Student: The target is a creatinase N-terminal domain-containing protein from Pseudoalteromonas, possibly just one domain of it: MLRSELKNELDQNHMDAVILSYADSNHYLAGGLDALGNYHLLTDRQGKTMTYNSLREAELVLAELGATQATFDMETAYDEMIGNVSDGHCRFVMPLNKETL

The starting design is a 93-residue minibinder: PSFEERFMAVVREMMDEISEEDLEELRRNPHLYDMLREFIRQQPSQFAQILRRRSRTRDLDELMNELFDKFKKAFRRLVRILLDDIREQKASQ

Here is the predicted structure of the unmutated complex.
Amino acid sequence: MLRSELKNELDQNHMDAVILSYADSNHYLAGGLDALGNYHLLTDRQGKTMTYNSLREAELVLAELGATQATFDMETAYDEMIGNVSDGHCRFVMPLNKETL
Amino acid sequence: PSFEERFMAVVREMMDEISEEDLEELRRNPHLYDMLREFIRQQPSQFAQILRRRSRTRDLDELMNELFDKFKKAFRRLVRILLDDIREQKASQ
């Protein structure tokens, strides 16, 4: 989804902001998590999923869209991700604050 | 020992795995250290939810051991993520 679309979903409380950490890399994905538990990742205008090279970049993107918190999802509990993301210890809610650096 | 005592003992064990140098780096980055604290703080309710759903069909001791093993893995993963973020920011100056 585009940044403007995610901003609207966040403003309406239809989605929670989310950051995903994949594999053994410092690459991150950012987007929204809907009430059904589906991820909707930020894309460019061509529909290509955006990747961020640091945790800070992903946090700043979501904070600029008005998010004050984000769900952080780590890969370490992959054996529980099939059909049941809510059970993973790899997931927690963290605050976003532009002023904390 | 109570669940709370066992949980805090595991947290102490995991914190002791972090070198003094790395722990100091985390302390210099309050936002990142707060992420670790929020992760720890949110785990007991996660354990309670999983135990309520699964304790009828599984041995309680085995389930608790599995949950603590997964917690330790997630803890190590998060610490690595946070320390890599600090090091990457320094390298990009």

Where do they meet?

Tutor: Binder helices 3 and 4 lie against target strands bearing F72, M74, F92 and M94, and a target helix bearing L55, R56 and E59. All structures and binding changes here are computed predictions, not observations. Each mutant is built on the working design, the best so far, and compared with it.

Student: What does R77Q do, in helix 4?

Tutor: Predicted affinity is higher, so it joins the working design. Arginine hydrogen-bonds to target S21 and packs against A23 and M74. Glutamine keeps M74, adds T76 and hydrogen-bonds to the E75 backbone, which may suit a shorter, neutral side chain.

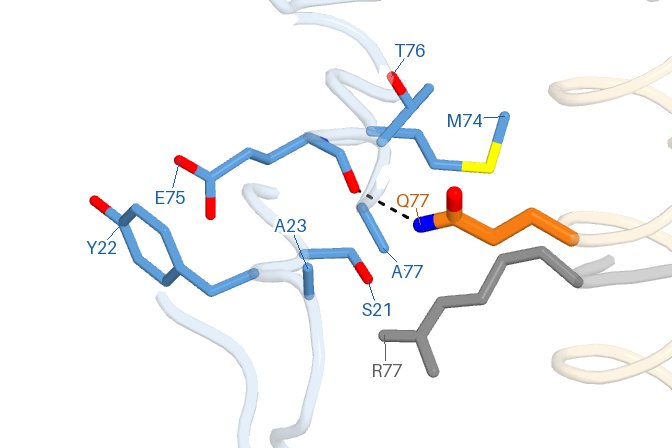
R77Q near target S21, M74, E75 and T76, with the old side chain gray, the new one orange and target residues blue. Dashes in these pictures mark polar contacts in a single prediction; some don't hold up in repeat predictions, and the text doesn't count them.

Student: What about Q46L, L63R and Q77N together?

Tutor: Predicted affinity is far lower. The pose shifts, and the shorter N77 only grazes target M74, losing the E75 bond. L46 trades a hydrogen bond to the target's R91 backbone for packing on G88 and H89, while R63 finds no lasting partner. The lost bonds may matter, but neither is tested alone.

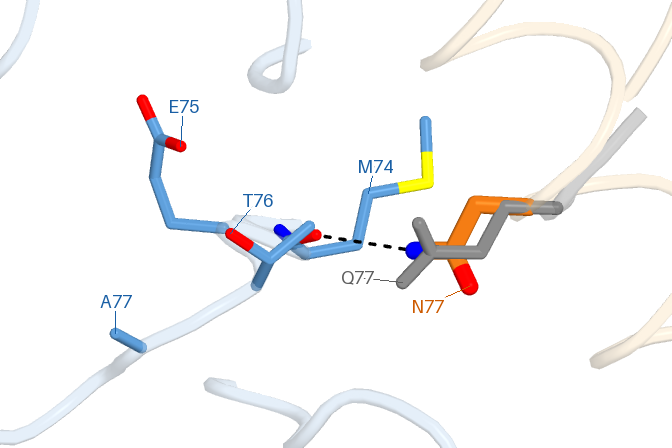
Q77N beside target M74, E75 and T76.

Student: And F39L, L63Q and L78M?

Tutor: This mutant has lower predicted affinity. In helix 3, L39 keeps target F92 but loses C90. M78 meets target M74 and F92 as leucine does, and Q63 makes no stable contact. The pose moves and binder I81 leaves target F72 and M74, suggesting looser hydrophobic packing.

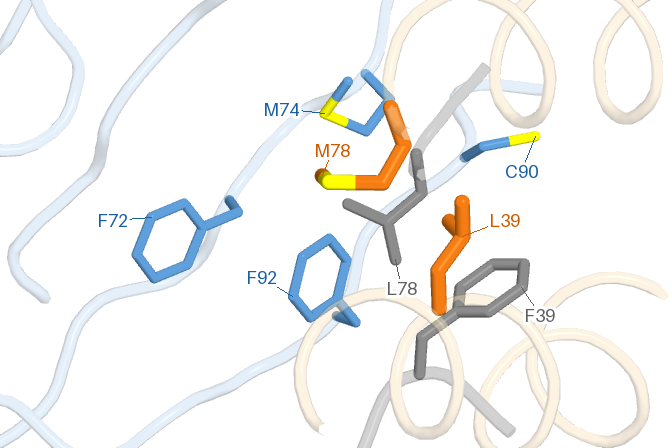
L78M and F39L with target F72, M74, C90 and F92.

Student: How about M35L with K73D?

Tutor: Predicted affinity ends up much lower. M35, in helix 3, reaches target L55, F72, F92 and M94, whereas the branched leucine holds only M94. D73 also largely gives up lysine's packing on target Y78. Either loss could contribute.

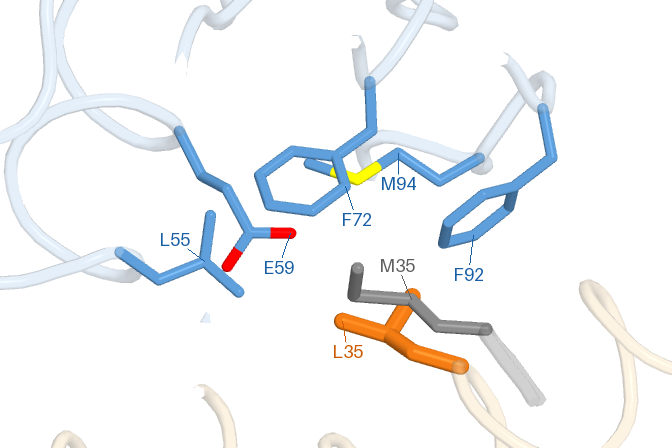
M35L among target L55, F72, F92 and M94.

Student: What happens with Q42N and E88K?

Tutor: They give lower predicted affinity. Q42 packs against target F92 and V93 and hydrogen-bonds to the V93 backbone; asparagine, one carbon shorter, retains only F92. K88 gains a bond to the target's N53 backbone and packs on S54, apparently without compensating.

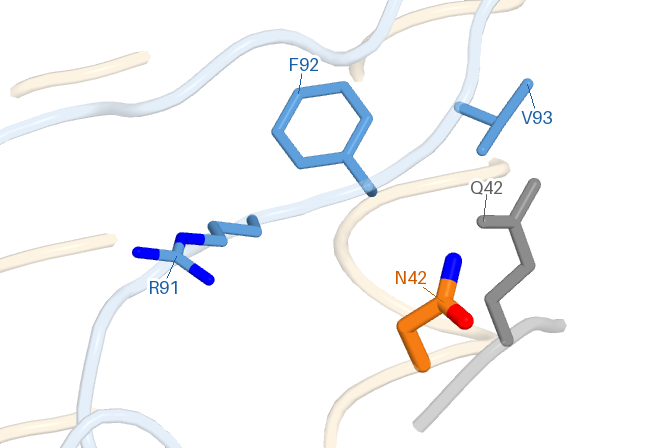
Q42N beside target R91, F92 and V93.

Student: And F39L again, with Q46M and L67F?

Tutor: Predicted affinity is about the same, and the working design stays. In a shifted pose, L39 keeps both target C90 and F92. M46 exchanges the R91 backbone bond for packing on target Y78, and F67 settles against Y78 and M81. Gains and losses may cancel.

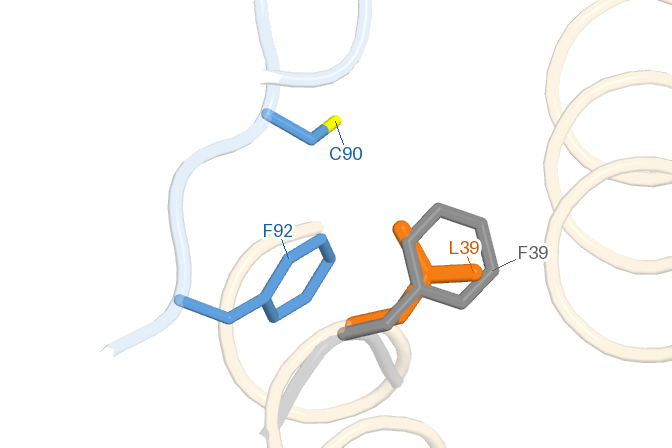
F39L with target C90 and F92, the old binder laid onto the new pose.

Student: What of H31R, E66D and Q89T?

Tutor: The result is lower predicted affinity. H31 hydrogen-bonds to target E59; arginine makes that a salt bridge and reaches P95 and T100, but also sits near the positive R56, so repulsion is possible. D66 moves from target V85 to M81, and T89 preserves glutamine's bond and packing with target R56.

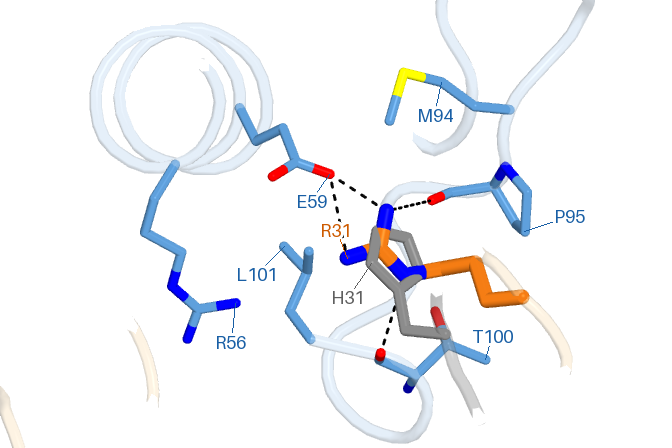
H31R near target R56, E59, P95 and T100.

Student: What does L78G do by itself?

Tutor: Predicted affinity is far lower. Leucine, in helix 4, packs against target M74 and F92. Glycine scarcely reaches M74, and the pose shifts. Removing the side chain probably leaves a gap in the hydrophobic contact, and glycine may also destabilize the helix.

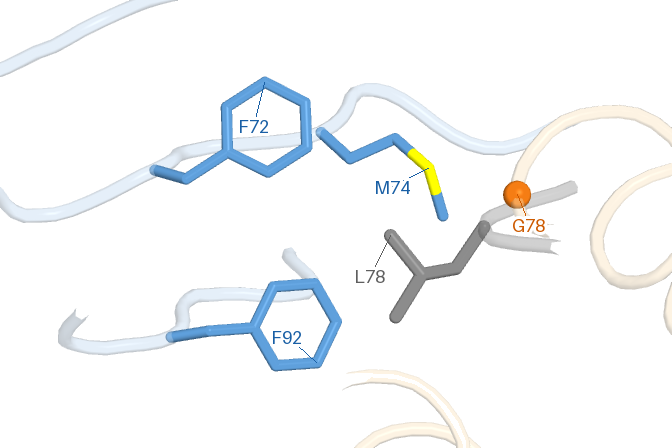
L78G facing target F72, M74 and F92.

Student: And I50V, R54Y and L78V?

Tutor: Here too, predicted affinity is much lower. V78 keeps target M74 but loses F92, perhaps for lack of reach. As the pose moves, V50 meets target M81 and I82, and Y54 swaps arginine's bond to the target's N84 backbone for packing on M81.

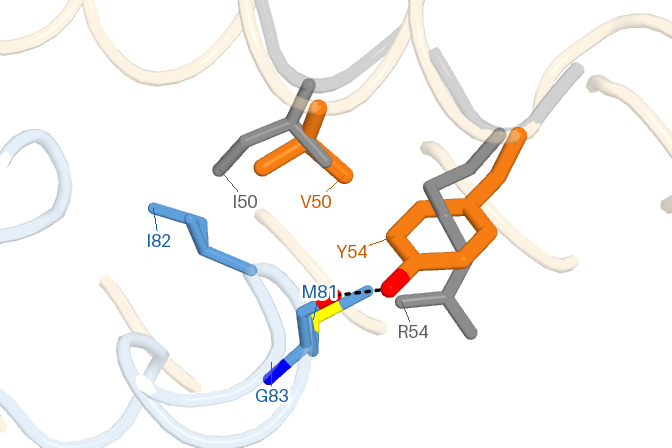
R54Y and I50V near target M81, I82 and G83, the old binder laid onto the new pose.

Student: What about L82N with Q89L?

Tutor: The pair has far lower predicted affinity. L89 still lies against target R56 but cannot hydrogen-bond to it. Binder position 82 only brushes target L55 either way, and binder D85 even gains a salt bridge to R56, so the contacts hardly explain so large a drop.

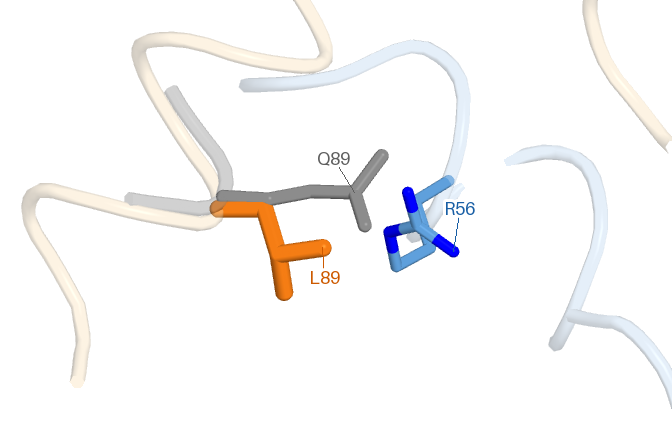
Q89L beside target R56.

Student: How does Q43M with Q77R fare?

Tutor: Predicted affinity is essentially unchanged, so neither is kept. The restored arginine bonds to target S21 and the backbones of S21, Y22 and E75, while M43 packs on target C90, which glutamine hardly reaches. Methionine may offset the loss of Q77, but the effects cannot be separated.

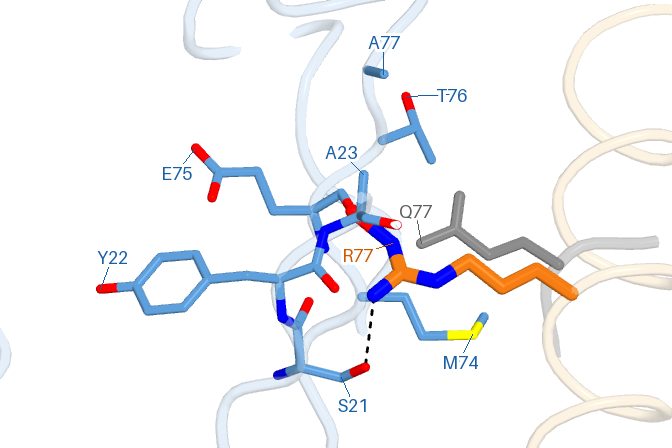
Q77R with target S21, Y22, A23, M74 and E75.

Student: And M35Q, E38R and K73R?

Tutor: Predicted affinity comes out far lower. The pose shifts, and Q35 retains only target F92 from methionine's hydrophobic partners. R38 packs on target F92 and P95, which glutamate merely skims, while R73 loses target Y78.

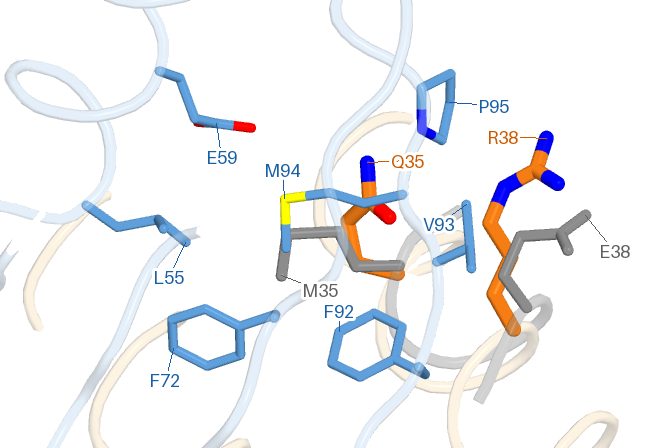
M35Q and E38R near target L55, F72, F92, M94 and P95.

Student: What about I50A, L78M and D85F?

Tutor: Much lower predicted affinity results. The binder adopts a different pose, with A50 on target Y78 and M78 on target M74, C90 and F92. D85 packs on target L55 and bonds to the R56 backbone; phenylalanine cannot make that bond and lies on M94 and P95. Such rearrangement obscures the cause.

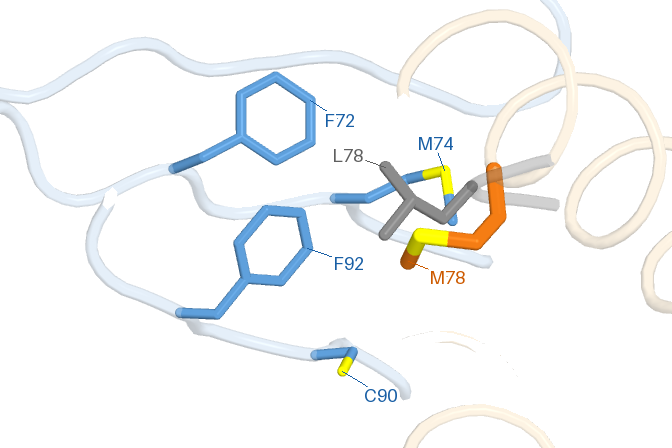
L78M with target F72, M74, C90 and F92.

Student: And M35Q alone?

Tutor: Its predicted affinity is far lower. Glutamine hydrogen-bonds to target E59 and keeps M94, but loses L55, F72 and F92. A polar amide seems a poor substitute in this greasy patch. Since the leucine mutant also loses those contacts, methionine's flexible reach probably matters too.

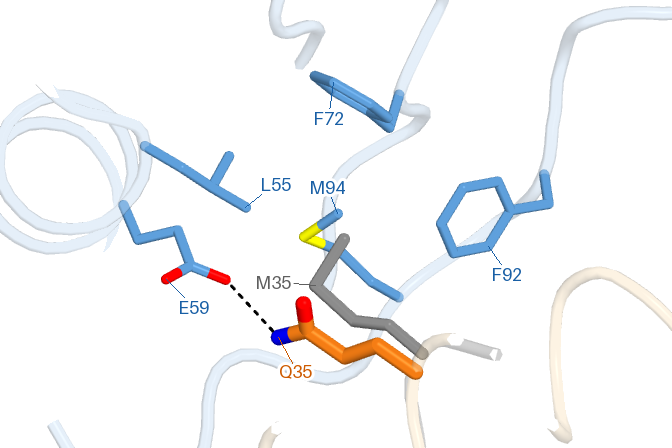
M35Q among target L55, E59, F72, F92 and M94.

Student: What do L32E and E66R do?

Tutor: Predicted affinity is higher, and both enter the working design. In helix 3, L32 only grazes target L55, whereas glutamate forms a salt bridge with target R56. R66 gives up glutamate's packing on target V85 and has no consistent partner. The salt bridge is a plausible cause, though not isolated.

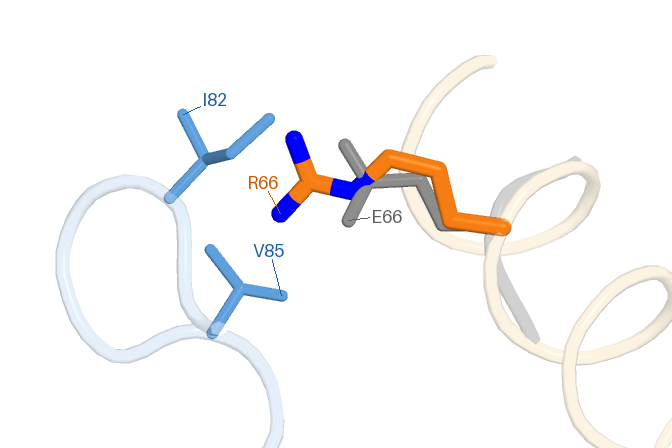
E66R near target I82 and V85.

Student: And F39M, K70F and D85E?

Tutor: This mutant has higher predicted affinity, so all three are carried forward. M39 keeps target C90 and F92. K70 bonds to the target's H89 backbone, whereas phenylalanine packs broadly against T76, I82, G88, H89 and C90. E85 keeps the bonds to the target's L55 and R56 backbones, adds packing on R56 and no longer crowds the like-charged E59. Better burial and less repulsion could both help.

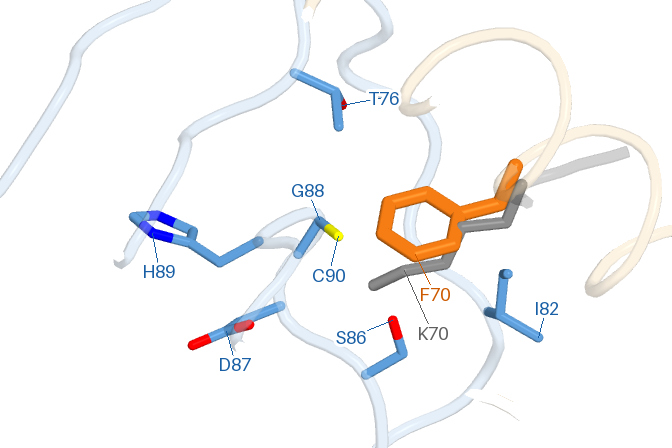
K70F among target T76, I82, G88, H89 and C90.

Student: Which design is best overall?

Tutor: The one carrying L32E, F39M, E66R, K70F, R77Q and D85E. Its predicted affinity is far higher than the starting design's, and its interface is modelled with confidence: PSFEERFMAVVREMMDEISEEDLEELRRNPHEYDMLREMIRQQPSQFAQILRRRSRTRDLDELMNRLFDFFKKAFRQLVRILLDEIREQKASQ

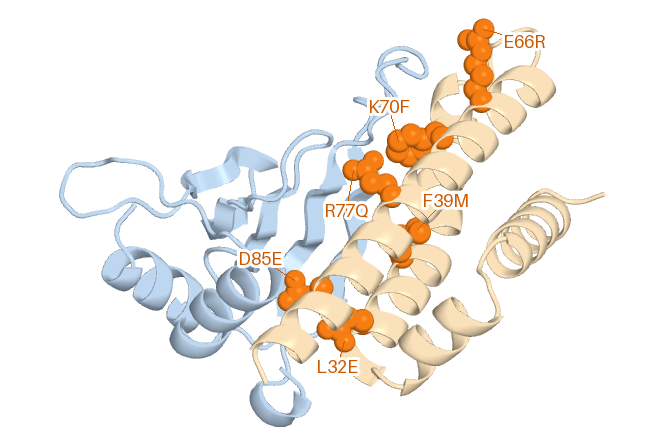
The final complex, with the target pale blue, the binder pale orange and side chains that differ from the start as orange spheres.

Student: So what does this target want from a binder?

Tutor: The predictions favor a hydrophobic center, with binder M35 and L78 covering the patch around target F72, M74 and F92. Single replacements support both. Around it, they favor a nonpolar residue at binder position 39 and an aromatic at 70, near target C90, although those changes come only in groups.

At the edges, they favor polar side chains long enough to reach the target's backbone: glutamine at 77 for E75, glutamine at 42 for V93, and glutamate at 85 for L55 and R56. Target R56 also appears to suit an acid at binder position 32 and a hydrogen-bonding partner at 89.

They argue against glutamine at 35 and glycine at 78 and, less certainly, against leucine at 35, valine or methionine at 78, shortening the glutamines at 42 and 77, or placing positive charge beside target R56.